The surface that this binder covers on its target, a MarR family transcriptional regulator from an unclassified Streptomyces, has two main parts. In one, helices, a loop and neighboring strands set exposed hydrophobic side chains among acidic residues and arginines. The other is a helical stretch near the end of the chain, where a leucine and a valine lie between polar and charged groups.

Target sequence: MTDKAPADNTAPDAPVRAAASQVHGVEFSDVALELTRRELPDLDPMAFHLGMLLLRTANTHSQTSERLIHRPHGFTSSGFRILYTVWIFGQAEARDIARLSGVSRQATSTVLATLEAEGLVVRERVSTTDRRLVSVRLSEAGAAAIKDAFAEQNRLEQDWFGDLTGDERLVLKSLLGRVAGRIARSARTTGD

The binder is a largely helical minibinder of 93 residues, which meets the target mainly through its second and third helices.

Starting binder sequence: SRVEALREQFSDALDALSGDVEEDSDLFFDLFDVMQDTLQEILDEMVEAYLAGDREAFAALEEEYEDAQEAFVEALLAFREYLRKAFGGDDDD

Predicted starting complex, target first:
Amino acid sequence: MTDKAPADNTAPDAPVRAAASQVHGVEFSDVALELTRRELPDLDPMAFHLGMLLLRTANTHSQTSERLIHRPHGFTSSGFRILYTVWIFGQAEARDIARLSGVSRQATSTVLATLEAEGLVVRERVSTTDRRLVSVRLSEAGAAAIKDAFAEQNRLEQDWFGDLTGDERLVLKSLLGRVAGRIARSARTTGD
Amino acid sequence: SRVEALREQFSDALDALSGDVEEDSDLFFDLFDVMQDTLQEILDEMVEAYLAGDREAFAALEEEYEDAQEAFVEALLAFREYLRKAFGGDDDD
């Protein structure tokens, strides 16, 4: 969908854009909903709100984590996810790393090459009965880096969820898991 | 019980291992999917019990959740050991 639609001649350019750029979370979602309904009057406002809030929260989480934790340790958000995956599984093939980390196969290959060049992972060719495999494991430096980074991540997330009660965190955990499962089923249209 | 069923599926997956790393990894990932679905089901029931104020049901479900988590951890550790042996060469046995 392009934005070729004519400019809303009632849309105040500077005040509306300034408000949208300065609001955090819920208030931006309300402003964006109002502007979007001028083009799509039948959209579901709750689905719009929840979808927008989920994406903005995930983006802010990722950008803040990368700035405060991942980049100071010398890697990106994708690097953090790949290091964590290998750390938990001890070693794995690149195919499995991509599947487990949620990083695309192409990006996984690029990130692994960077991590190897920085001495954080080790690639080894392993012969099996049927074929040669490439195993990826962490170096000692890689294991230390992800352990420290993950501990920092957990402390930061403890703070971010700190305004929620324990009960609210339990409900949030259940709801997010349910939605994630529904989305994953949509992505597997032919698997079932 | 659901946890007993999970442990049986775990045992069945171990019995089905062929030695082909890619095929066996797929068996482990299928098992992990089932275990995650079971954990989500129990968690949903815990929230329902909490909202209903049913402390006894909540406590029982919390124990069931912990047992299912333990089964999942055991399966993950089994996969780690499987990969260690498969990539470590002739140190099996």

All the structures and binding effects described here, however plausible, are computed predictions and have not been measured. Each step makes one or more replacements in the running best and is judged against it.

## Step 1: L43F

L43F is predicted to be damaging. Leu43, in the binder's second helix, rests against target Leu170, Lys173 and Ser174. With phenylalanine there, the binder cannot be placed reliably on the target, so there are no new contacts to examine. The large, rigid ring may fit poorly against this helix. Leucine stays.

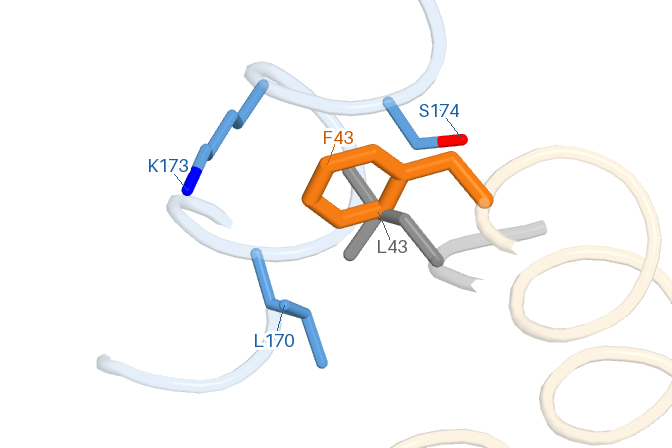
L43F beside target Leu170, Lys173 and Ser174, with the old side chain in gray, the new one in orange and target residues in blue. These views use one predicted model apiece and draw its polar contacts as dashes; the text goes by what most predictions agree on, which may be fewer bonds.

## Step 2: F79Y

F79Y, in the third helix, is predicted to be advantageous and enters the running best. Both rings lie against target Phe89, so the added hydroxyl leaves the aromatic contact intact. Elsewhere, binder Glu22 gains a salt bridge to target Arg95, binder Leu83 and Phe87 reach target Gln91 and Glu93 respectively, and binder Asp20 no longer sits near the like charge of target Asp130. The benefit may come from this wider settling of the interface.

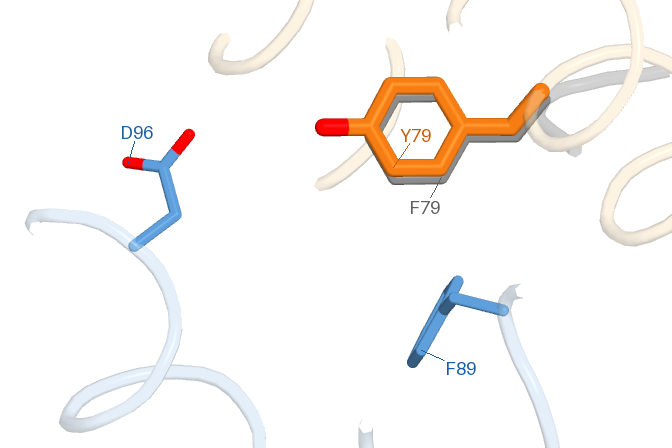
F79Y with target Phe89 and Asp96.

## Step 3: V47W

The replacement V47W is predicted to be severely damaging. Val47, in the second helix, nestles against target Leu170, Val171 and Ser174, whereas the tryptophan variant yields no dependable model of the complex. A site that suits a compact, branched side chain probably has no room for an indole. The running best keeps valine.

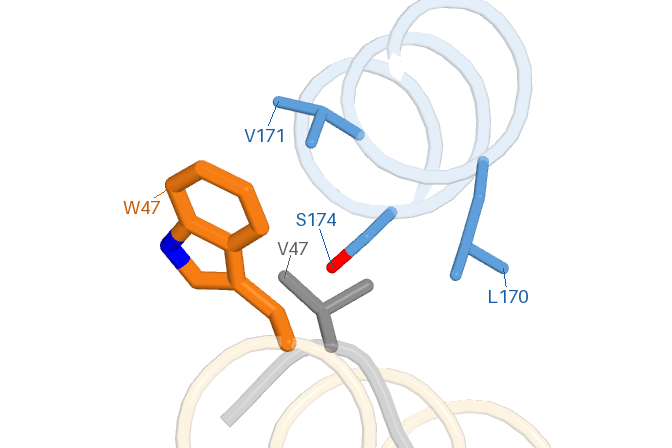
V47W with target Leu170, Val171 and Ser174.

## Step 4: F29W

F29W is predicted to be damaging and is dropped. Phe29, in the second helix, contacts target Asp96, Arg99 and Leu100. Tryptophan keeps Arg99 and Leu100 but exchanges Asp96 for target Phe89, while binder Tyr79 gains a hydrogen bond to Asp96. New contacts do not guarantee a better design, and here the cost of accommodating a larger ring may outweigh them.

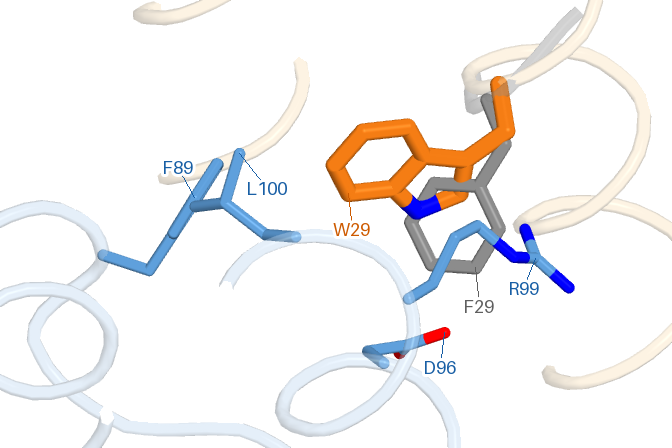
F29W among target Phe89, Asp96, Arg99 and Leu100.

## Step 5: E22R+L83M

Together, E22R+L83M are predicted to be advantageous. In the second helix, Glu22 forms a salt bridge with target Arg95 but lies near the like charge of target Glu93. Arg22 reverses this arrangement, pairing with Glu93 while lying near Arg95, and it also reaches target Leu133. In the third helix, Met83 keeps the contact that leucine has with target Gln91 and adds a hydrogen bond to it through the backbone.

Binder Tyr79 and Arg80 gain hydrogen bonds to the target backbone, although the losses include the salt bridge from binder Asp26 to target Arg99. Neither replacement is tested alone, so neither can take the credit. Both are carried forward.

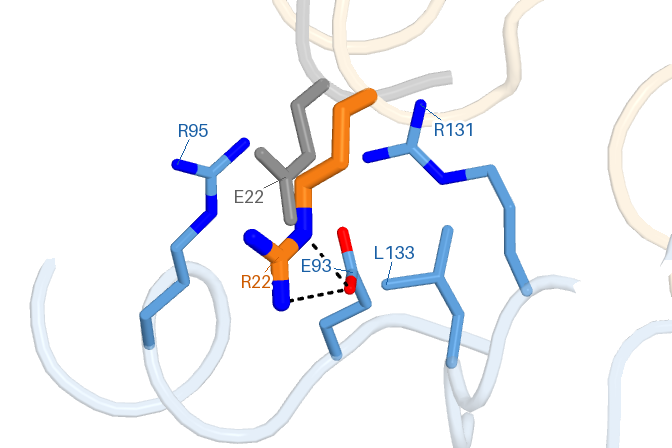
E22R with target Glu93, Arg95, Arg131 and Leu133.

## Step 6: L76F

In the third helix, L76F is predicted to be damaging. Leu76 touches target Phe89, and phenylalanine extends the contact to target Ile88. Binder Phe87 also gains contacts, but binder Val21 and Arg22 lose target Leu133, and binder Asp26 loses its salt bridge to target Arg95. Extra bulk on one helix may therefore unseat its neighbor. Leucine is retained.

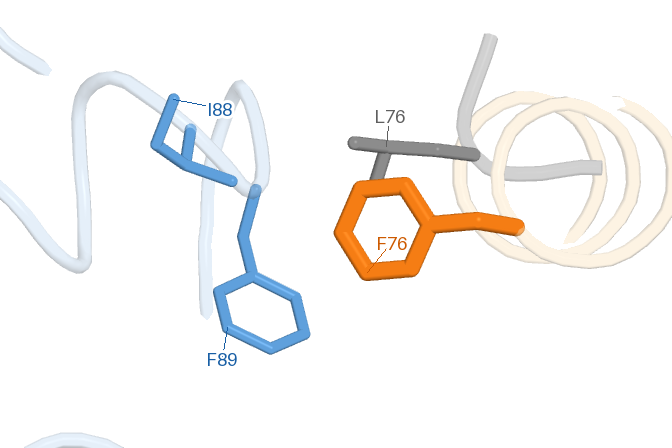
L76F next to target Ile88 and Phe89.

## Step 7: F29E

F29E is predicted to be damaging, so the running best is unchanged. Binder Phe29 now lies against target Phe89, Asp96, Arg99 and Leu100. Glutamate keeps only Arg99, with which it forms a salt bridge. The ion pair apparently cannot repay the lost hydrophobic contact, perhaps because a carboxylate must give up favorable interactions with water to enter an interface.

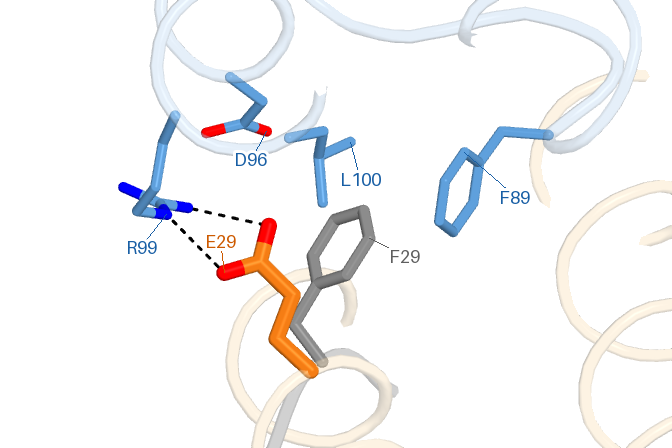
F29E among target Phe89, Asp96, Arg99 and Leu100.

## Step 8: D44V

The replacement D44V is predicted to be damaging. Asp44, in the second helix, makes a hydrogen bond to target Ser174 and a salt bridge to target Arg178. Valine touches Arg178 but can form neither interaction, and binder Tyr79, Arg80 and Met83 also lose hydrogen bonds to the target. An acid seems the better partner for this basic spot, and aspartate stays.

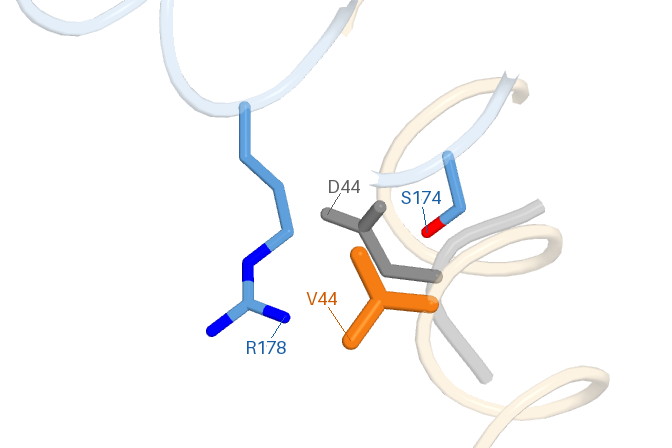
D44V with target Ser174 and Arg178.

## Step 9: V21L

V21L is predicted to be damaging and is set aside. At this position early in the second helix, valine and leucine both contact target Leu133, and no other contact changes. The contacts do not explain the result.

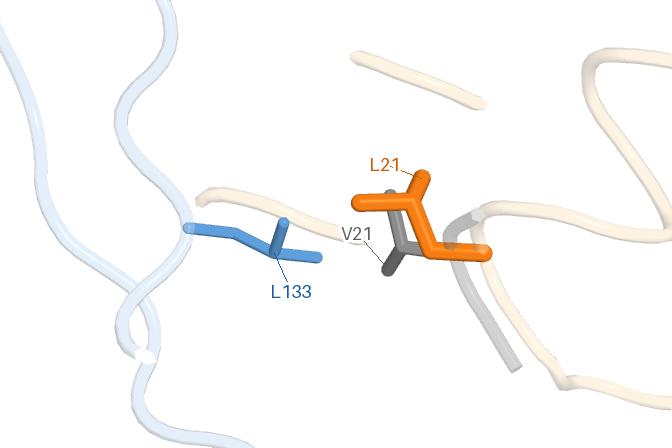
V21L beside target Leu133.

## Step 10: Y50L

Y50L is predicted to be advantageous. Tyr50, late in the second helix, lies against target Asp167 and forms a hydrogen bond with it. Leucine keeps the contact without the bond, and binder Leu43 regains target Leu170. A hydrogen bond that competes with water is often worth little, and a smaller side chain that favors helix formation may let the helices sit together better. Leu50 joins the running best.

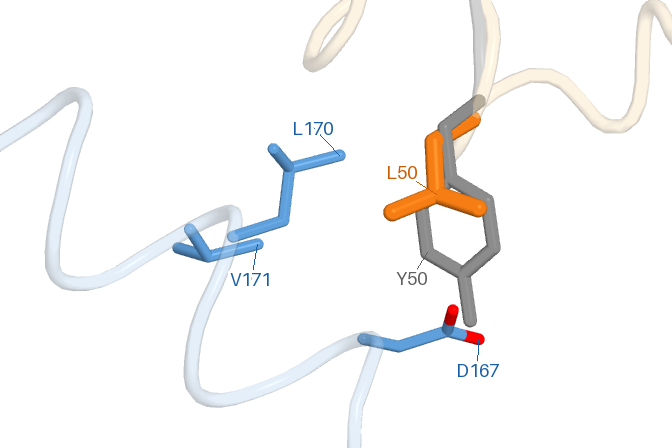
Y50L with target Asp167, Leu170 and Val171.

## Step 11: D33G+F58I

The pair D33G+F58I is predicted to be damaging. At position 33, in the second helix, neither aspartate nor glycine has a lasting contact with the target at this stage. In the third helix, Phe58 reaches target Leu170, whereas isoleucine makes no consistent contact. Binder Val47 also loses target Ser174. The shorter reach of isoleucine could be responsible, as could the tendency of glycine to loosen a helix, and this step cannot separate them. Neither is kept.

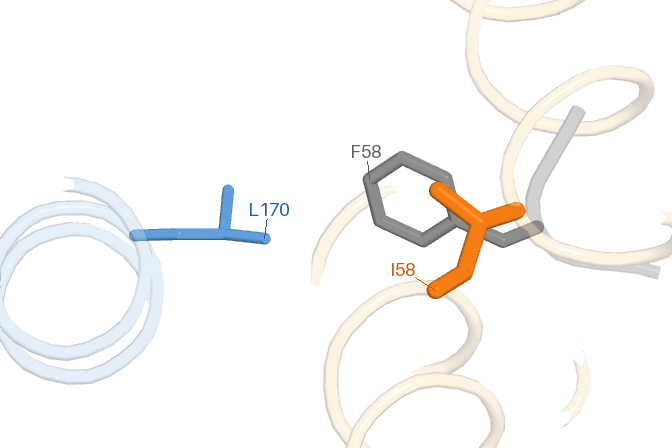
F58I beside target Leu170.

## Step 12: F29I

F29I is predicted to be advantageous and is carried forward. In the running best, binder Phe29 contacts target Phe89, Asp96 and Leu100. Isoleucine gives up Phe89 and fits against Asp96, Arg99 and Leu100. Nearby, binder Ser25 gains a hydrogen bond to target Asp96 and binder Asp30 a salt bridge to target Arg99, though binder Met83 loses its backbone hydrogen bond.

Read alongside tryptophan and glutamate, this suggests that the site prefers a hydrophobic side chain compact enough to let its polar neighbors find partners.

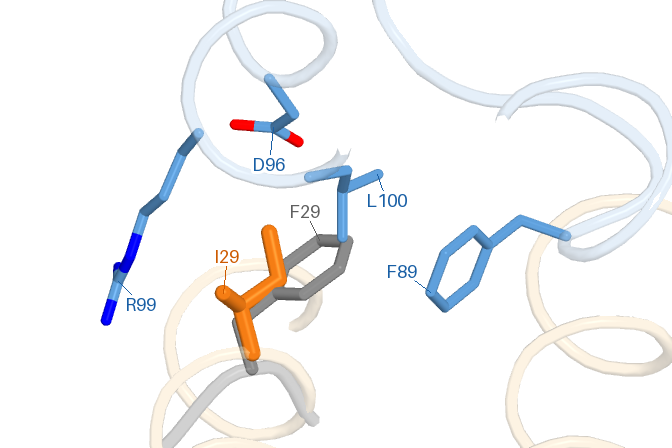
F29I among target Phe89, Asp96, Arg99 and Leu100.

## Step 13: Q36E

Q36E is predicted to be tolerated, with no appreciable change. Neither glutamine nor glutamate at this position in the second helix engages the target consistently, which probably explains why the added charge matters so little. The running best keeps glutamine.

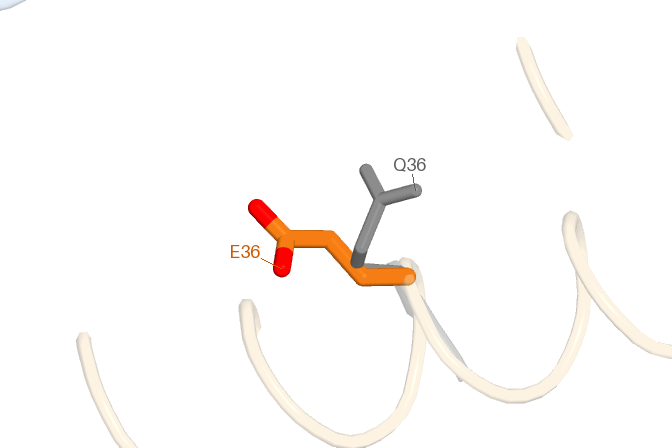
Q36E, with no target residue near enough to be drawn.

## Step 14: V47A

The replacement V47A is predicted to be tolerated, leaving the design about level with the running best. Binder Val47 touches target Leu170, Val171 and Ser174, while alanine reaches only Val171. Its neighbors may compensate, as binder Met46 and Leu50 now meet target Leu170 and binder Leu51 meets target Val171. Given the tryptophan result, this site seems to accept a smaller side chain far more readily than a much larger one. Valine remains.

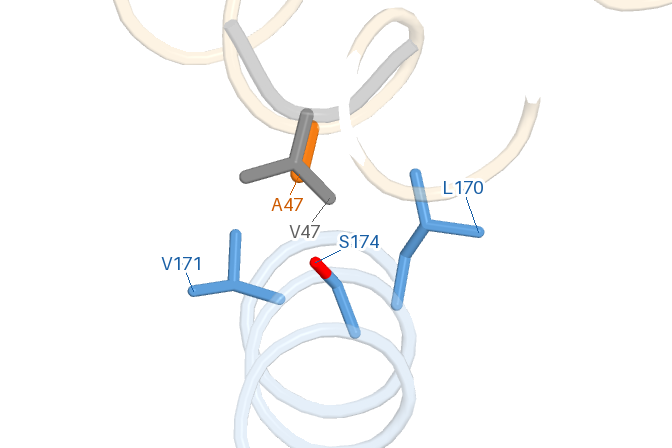
V47A with target Leu170, Val171 and Ser174.

## Step 15: L43H

L43H is predicted to be tolerated but brings no gain, so leucine stays. Histidine preserves the contacts with target Leu170, Lys173 and Ser174 and adds a hydrogen bond to the backbone of Leu170. Meanwhile, binder Gln40 loses its bond to the backbone of target Ser174, and the two changes may cancel. A ring as such is thus unlikely to be the trouble with phenylalanine here, since the smaller, polar ring of histidine is accommodated.

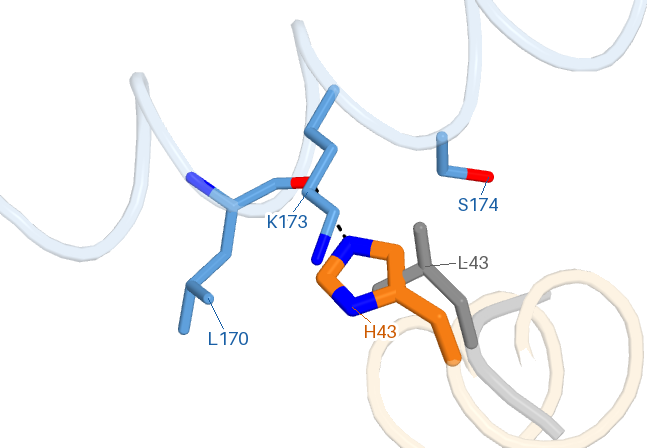
L43H with target Leu170, Lys173 and Ser174.

## Step 16: D44E

D44E is predicted to be tolerated, with an essentially neutral effect. Binder Asp44 now forms a hydrogen bond with target Ser174 and leans on target Arg178. The longer glutamate gives up the hydrogen bond but makes a salt bridge to Arg178. Set against the valine result, this suggests that an acidic group matters more than the particular bond it makes. The running best retains aspartate.

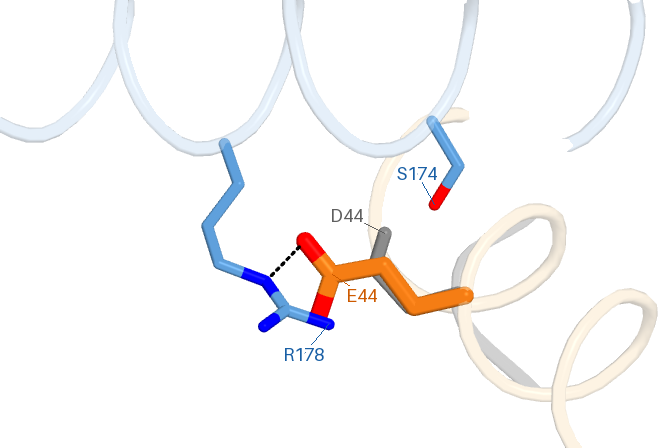
D44E with target Ser174 and Arg178.

## Step 17: S25D

S25D is predicted to be damaging. Ser25, in the second helix, makes a hydrogen bond to target Asp96, and aspartate replaces that bond with a close approach of negative charges. Binder Asp20 also loses its salt bridge to target Arg131. Repulsion is the likely cause, and new backbone hydrogen bonds from binder Met83 and Ala86 do not make up for it. Serine stays.

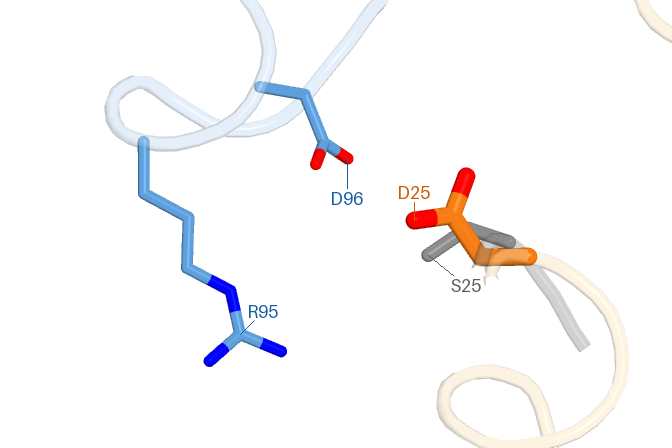
S25D near target Arg95 and Asp96.

## The resulting design and what the target wants

The best design overall carries E22R+F29I+Y50L+F79Y+L83M. It is predicted to be far better than the starting binder, and its interface is modelled with confidence.

Final binder sequence: SRVEALREQFSDALDALSGDVREDSDLFIDLFDVMQDTLQEILDEMVEALLAGDREAFAALEEEYEDAQEAFVEALLAYREYMRKAFGGDDDD

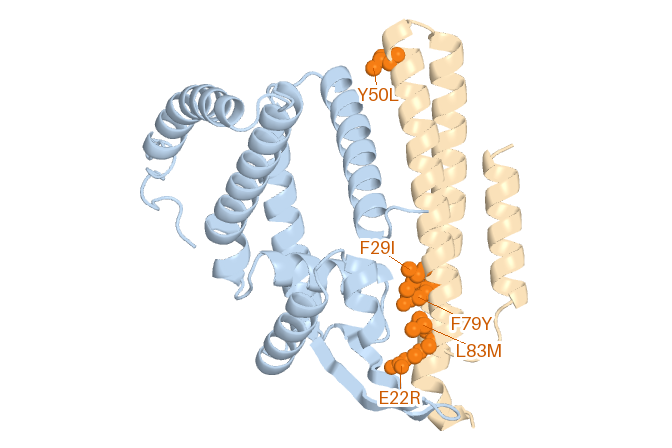
The whole final complex, with the target in pale blue, the binder in pale orange and the side chains that differ from the start as orange spheres.

On the patch of helices, loop and strands, the predictions favor hydrophobic side chains of well-matched size. These are binder Ile29 against target Asp96, Arg99 and Leu100, binder Leu76 and Tyr79 against target Phe89, and binder Val21 against target Leu133. Binder Phe87, which is never varied, covers the adjoining loop and strands. Around them, the favored design pairs binder Ser25 with target Asp96, and binder Asp20, Asp26, Asp30 and Asp33 with target arginines. Binder Arg22, facing target Glu93, is favored in combination with Met83.

Along the target helix from Asp167 to Arg178, the predictions favor a binder with leucine or histidine at 43, valine or alanine at 47, leucine at 50 and an acid at 44 facing Arg178. Binder Phe58 adds contact with target Leu170, though its contribution is not isolated.

The predictions argue against added bulk in the form of leucine at binder position 21, phenylalanine at 43 or 76, and tryptophan at 29 or, above all, at 47. They also disfavor an acid at 25 or 29, close to target Asp96, and a hydrophobic side chain in place of the acid at 44.